Side-chain changes in a minibinder for a MarR-family regulator

The target, a MarR-family DNA-binding transcriptional regulator from Micromonospora avicenniae (possibly one domain of it), has the sequence MRFIRNFGLHQPDRTPCGQPLPVSEAHALAEIARDGHLRQAELTRRLRLEKSTISRLVTNLERRGWITRQAASEDGRGVLLQLTEAGVTAAALQAEARRTRFTTLLARIPDDQRASVVHALQTLAEAADEKP

The starting binder, 66 residues long, has the sequence SFSKEELKLILLLMEAVLFFALDEKNELEDSDDEDEEEREEEIERLEDFIYKMRKATMAFSKYISQ

The binder's two helices meet a largely helical site. On the target, Val23, Leu47, Leu49, Phe102, Leu105 and Leu121 offer nonpolar surface, alongside His27 and charged residues such as Glu31, Arg34 and Arg98. No binder here was made or assayed; all structures and binding effects are computed.

In silico, the p.Phe19Leu variant's affinity falls far below that of the starting design. Binder Phe19, in the first helix, lies against target Arg98, Arg99 and Phe102, and with leucine no reliable complex emerges. A smaller aliphatic group probably cannot replace the ring's broad face.

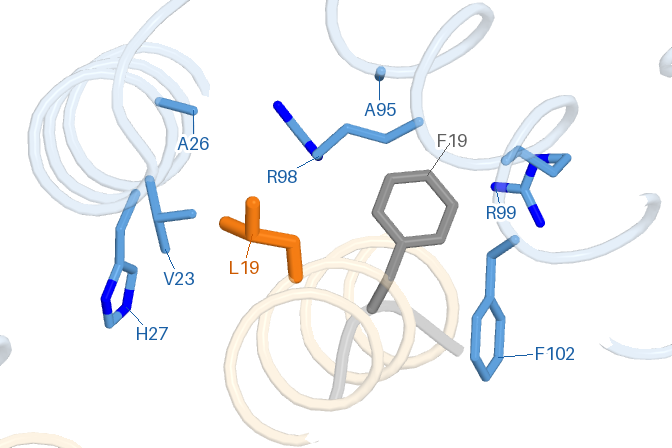
p.Phe19Leu near target Arg98, Arg99 and Phe102, with the old side chain gray, the new one orange and target residues blue. In every panel, a dashed line is a polar contact in that particular model; only those that persist from model to model count as bonds in the text.

The binder with p.Leu9Thr, p.Phe19Val and p.Phe20Leu should bind much less avidly than the starting design. Binder Leu9 only grazes target Leu105, but the two rings flank target Phe102. The variant cannot be placed reliably, and losing Phe19 may be explanation enough.

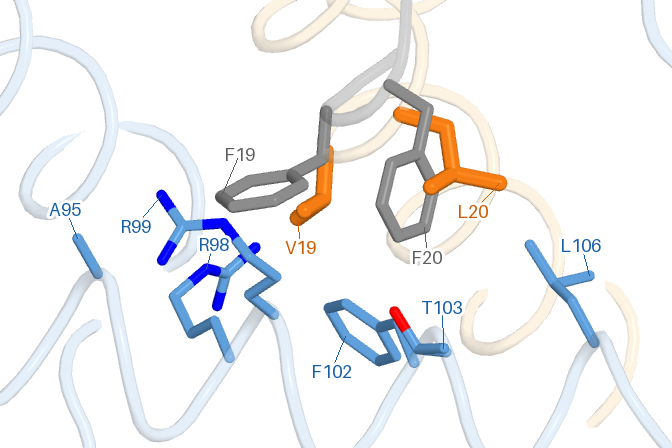
p.Phe19Val and p.Phe20Leu near target Arg98, Phe102 and Leu106.

Versus the starting design, p.Leu13Met with p.Arg54Lys is predicted to bind far worse. Binder Leu13 rests on target Leu105 and Leu121, while Arg54, in the second helix, makes polar bonds to target His27, Glu31 and the Arg46 backbone. Although both changes are conservative, no dependable arrangement results, and neither can be blamed alone.

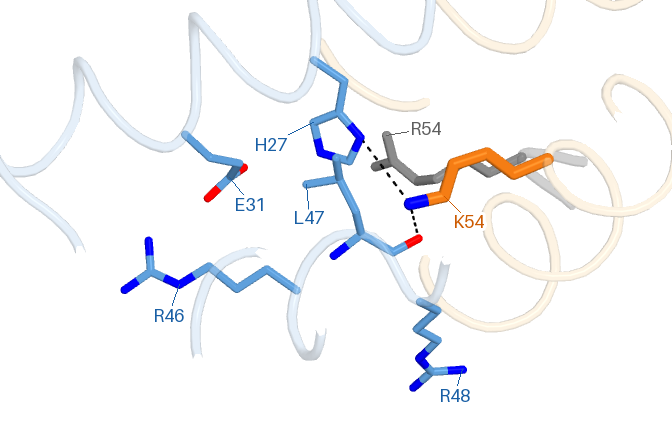
p.Arg54Lys near target His27, Glu31 and Arg46.

The computed affinity of the p.Leu12Glu variant improves over that of the starting design. Binder Leu12 touches target Arg101 and Leu105; glutamate keeps the Leu105 contact and forms a salt bridge with Arg101. This charge pairing probably explains the gain, and the variant becomes the best design so far.

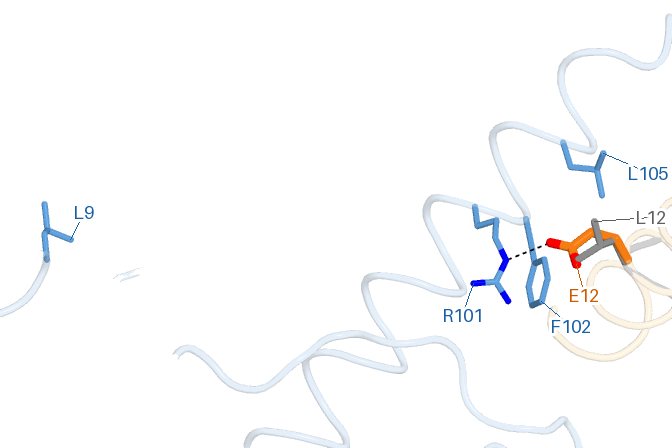
p.Leu12Glu near target Arg101 and Leu105.

The binder with p.Leu13Pro, p.Glu15Lys and p.Lys55Glu should bind far less avidly than the best design so far. Its placement is uncertain, with several plausible causes. Proline disrupts helices, and the charge reversals undo salt bridges from binder Glu15 to target Arg98 and binder Lys55 to target Asp129.

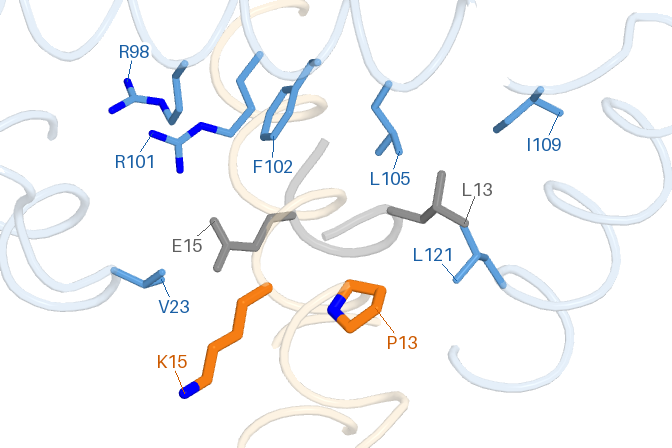
p.Glu15Lys and p.Leu13Pro near target Arg98, Leu105 and Leu121.

Versus the best design so far, p.Met53Arg is predicted to bind much worse. Binder Met53 covers target Leu121, Gln122 and Ala125, whereas arginine reaches only Gln122, adding a hydrogen bond. Binder Met14 and Phe49 also lose contacts. In this arrangement, the new bond apparently cannot repay the lost packing.

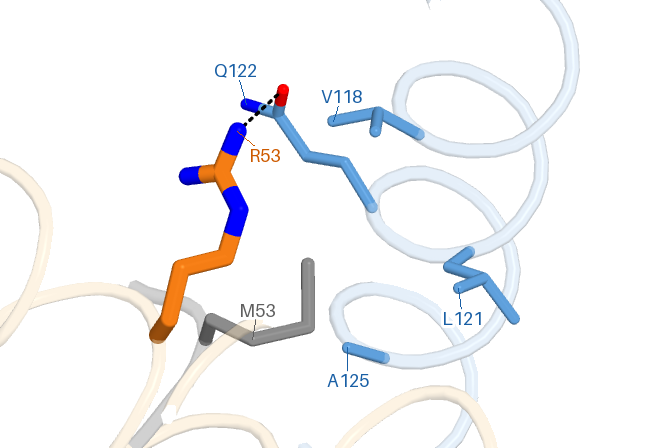
p.Met53Arg near target Leu121, Gln122 and Ala125.

In silico, affinity with p.Glu12Pro and p.Met53Arg drops far below that of the best design so far. The binder shifts and its Arg53 pairs with target Asp129, but proline forfeits the salt bridge to target Arg101, and binder Glu15 loses its bridge to target Arg98.

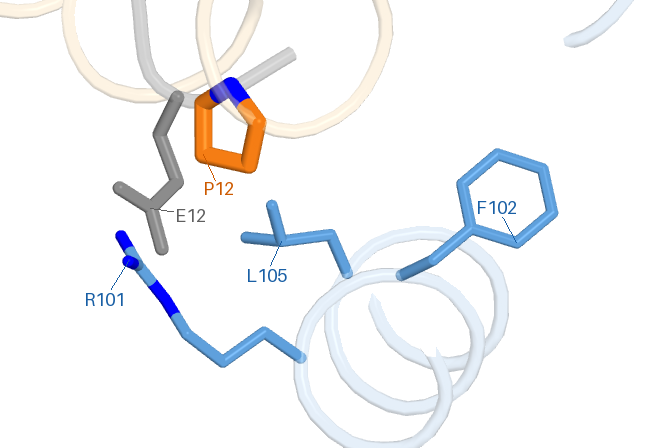
p.Glu12Pro near target Arg101, Phe102 and Leu105.

The binder with p.Met53Arg, p.Arg54Leu and p.Ser61Glu should bind more avidly than the best design so far, and takes its place. Binder Leu54 nestles among target Val23, His27, Leu47 and Leu49. Glu61, unlike the unengaged serine, meets target Pro22 and hydrogen-bonds to the Val23 backbone. The binder shifts, bringing its Phe19 against target Ala26 and His27, while Arg53 merely brushes the target. The new contacts may offset the arginine's earlier cost.

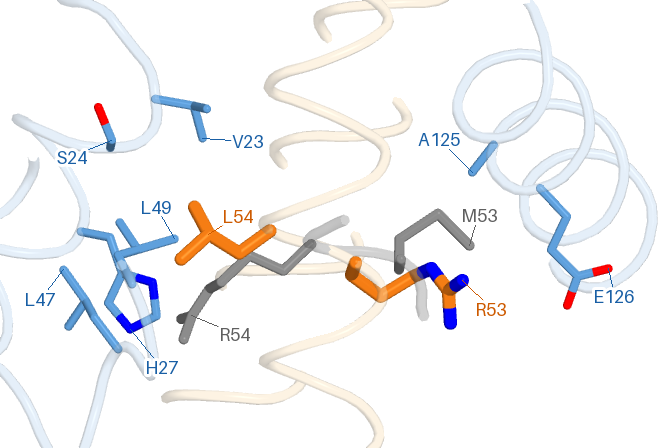
p.Arg54Leu and p.Met53Arg near target Val23, His27, Leu47, Leu49 and Ala125.

Versus the best design so far, the reversion p.Leu54Arg is predicted to bind far worse. Arginine hydrogen-bonds to target His27 and the Leu47 backbone but gives up leucine's contact with Val23. This isolates a contribution from binder Leu54, and suggests that the leucine-lined patch prefers a nonpolar partner.

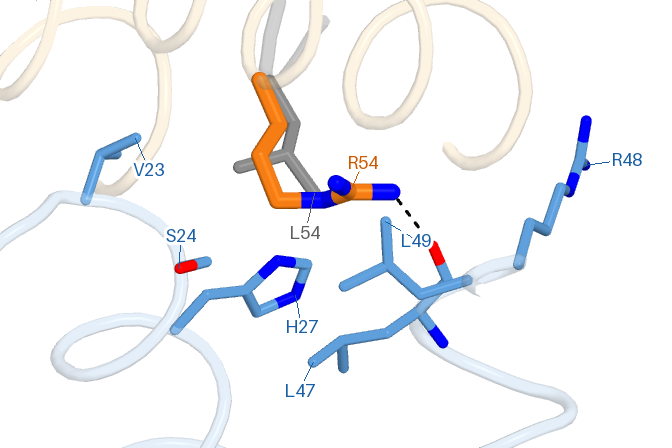
p.Leu54Arg near target Val23, His27, Leu47 and Leu49.

Modelled affinity with p.Leu13Val and p.Glu61Asp declines relative to the best design so far. Valine still touches target Leu121 but misses Leu105, and aspartate loses its hold on target Pro22 and Val23. Both side chains are shorter, so reach may matter at either position.

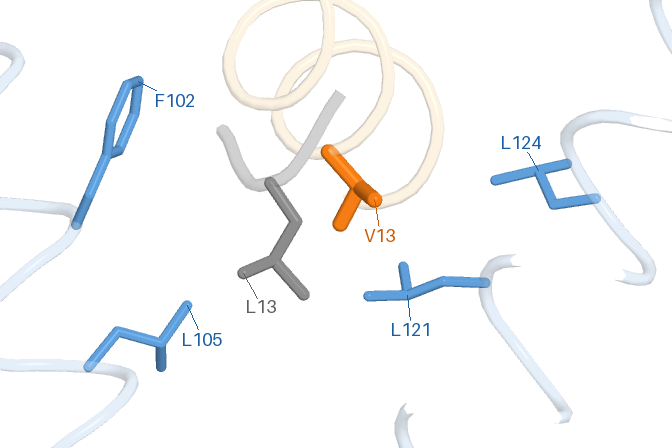
p.Leu13Val near target Leu105 and Leu121.

The binder with p.Met14Phe, p.Phe20Thr and p.Leu22Phe should bind about as avidly as the best design so far, which is retained. Binder Phe14 adds target Leu121 and Leu124 to methionine's Ala125 contact, and Phe22 spreads over target His27, Ala30, Glu31 and Arg34. Thr20 loosens contact with target Leu106, and binder Asp23 loses its salt bridge to target Arg99. Gains and losses may cancel.

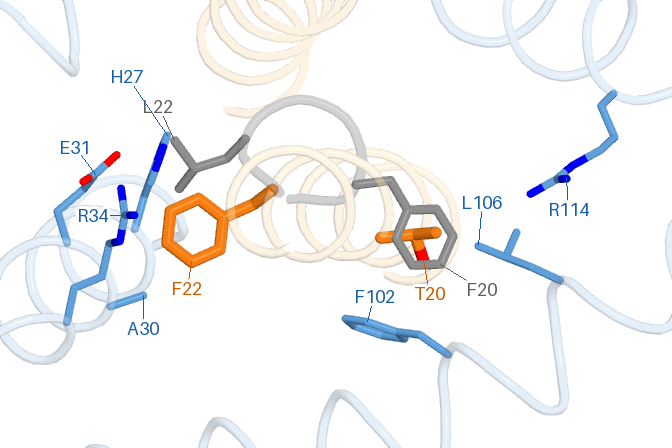
p.Leu22Phe and p.Phe20Thr near target His27, Arg34 and Leu106.

Versus the best design so far, p.Asn26Glu with p.Met58Glu and p.Tyr63Phe is predicted to bind far worse. No trustworthy complex forms. Binder Asn26 had hydrogen-bonded to target Arg34, and Tyr63 had no stable contact. Replacing Met58, which lies against target Ser24 and Leu49, with a charge is a plausible but unisolated cause.

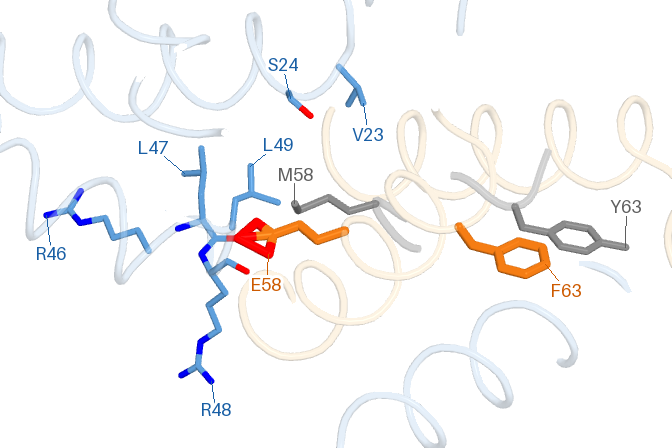
p.Met58Glu and p.Tyr63Phe, with target Ser24, Leu47 and Leu49.

In silico, affinity with p.Arg53Thr and p.Leu54Lys falls relative to the best design so far. Binder Thr53 only skims target Ala125. Lys54 hydrogen-bonds to target His27 and the Leu47 backbone but loses Val23, echoing arginine, and binder Phe19 leaves target Ala26 and His27.

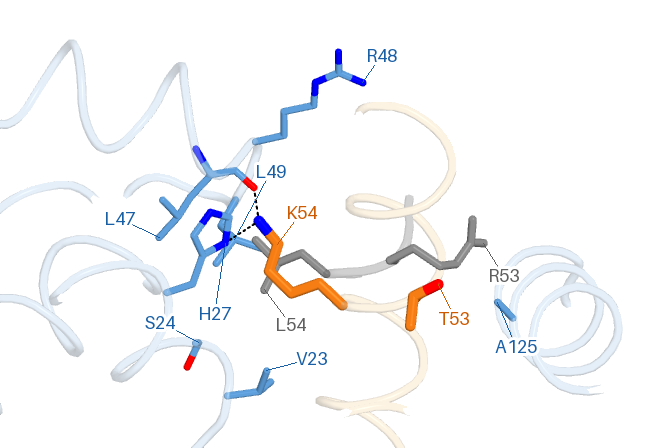
p.Leu54Lys and p.Arg53Thr near target His27, Leu49 and Ala125.

The binder with p.Leu18Lys and p.Glu29Leu should bind more avidly than the best design so far, and both changes are kept. Binder Lys18 turns a glancing contact with target His27 into a hydrogen bond. Leu29 lies along target Arg34 in place of a salt bridge, and binder Lys25 no longer sits near that like charge. Either change could account for the gain.

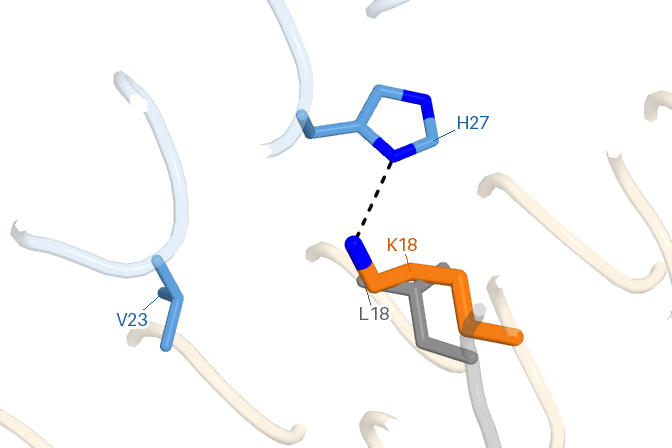
p.Leu18Lys near target Val23 and His27.

Versus the best design so far, p.Phe20Asp with p.Glu47Arg is predicted to bind much worse. The model finds no convincing placement. Aspartate puts a charge where the ring met target Phe102, and arginine replaces a salt bridge to target Arg45 with likely repulsion.

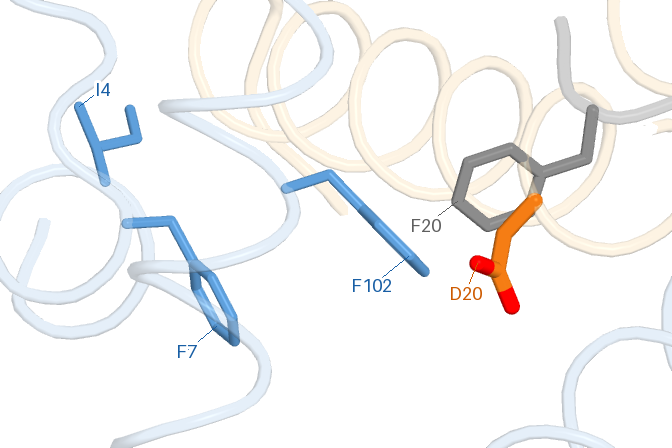
p.Phe20Asp with target Ile4, Phe7 and Phe102.

The p.Ala16Arg variant's computed affinity drops steeply from that of the best design so far. Binder Ala16 sits against target Phe102. Arginine keeps that contact but brings its charge close to target Arg101, so repulsion, perhaps with crowding, is the likely cause.

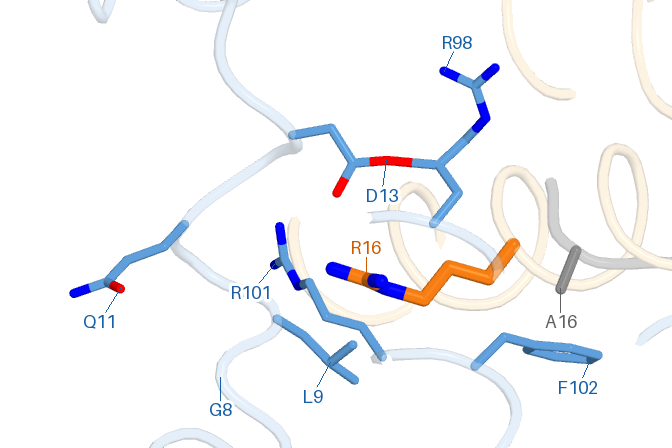
p.Ala16Arg near target Arg98, Arg101 and Phe102.

The binder with p.Asn26Phe, p.Asp30Phe and p.Ile50Ala should bind far less avidly than the best design so far. Its position on the target is unresolved. The rings replace two polar partners of target Arg34, including the Asp30 salt bridge, while binder Ile50 had only slight contact with target His27. The individual costs are unknown.

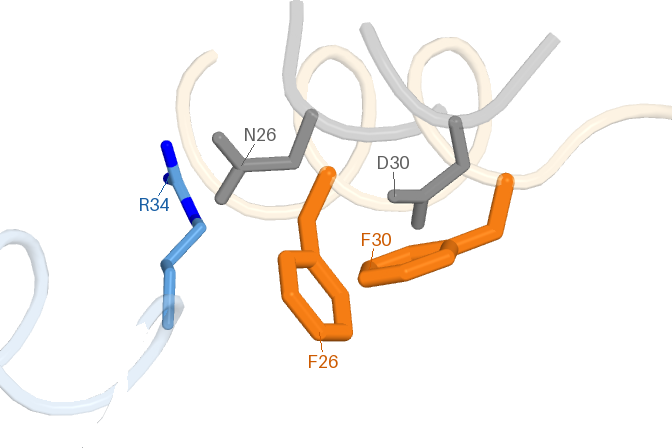
p.Asn26Phe and p.Asp30Phe near target Arg34.

Versus the best design so far, p.Phe20Leu is predicted to bind about equally well, and is not adopted. Leucine leaves target Phe102 and grazes Leu106, while binder Met14 gains contact with target Leu124. A ring at position 20 therefore appears dispensable in this design.

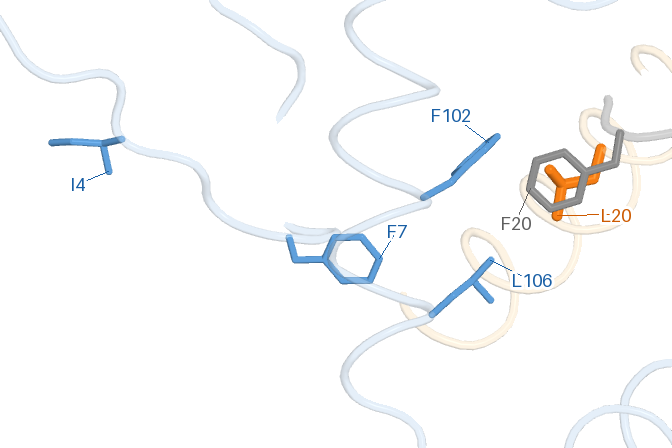
p.Phe20Leu with target Phe102 and Leu106.

The best design overall carries p.Leu12Glu, p.Leu18Lys, p.Glu29Leu, p.Met53Arg, p.Arg54Leu and p.Ser61Glu. It is predicted to bind far better than the starting design, with a confidently modelled interface, and its sequence is SFSKEELKLILELMEAVKFFALDEKNELLDSDDEDEEEREEEIERLEDFIYKRLKATMAFEKYISQ

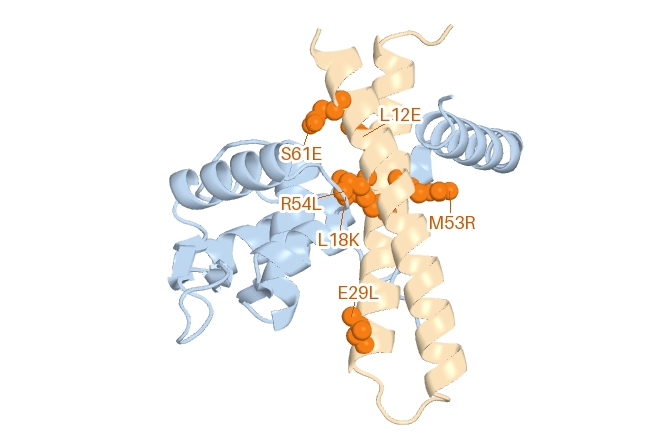
The final complex, with the target pale blue, the binder pale orange and side chains that differ from the start as orange spheres.

The predictions favor a nonpolar core with well-matched polar edges. Single changes support an aromatic ring at binder position 19, leucine over arginine at 54 against target His27 and Leu47, and alanine over arginine at 16 beside target Phe102. They also support glutamate at 12, although its salt bridge to target Arg101 is not among the final contacts. Position 20 is more forgiving.

Grouped changes suggest, less firmly, keeping binder Leu13 against target Leu105 and Leu121, Met58 against target Leu49, Glu61 at the target Val23 backbone, and Lys18 at target His27 together with Leu29. The models disfavor helical prolines, extra positive charge near the target's arginines, and removing acidic partners such as binder Asp30 and Glu47. Arginine at 53 is costly alone and appears acceptable only alongside the changes that accompanied it at 54 and 61.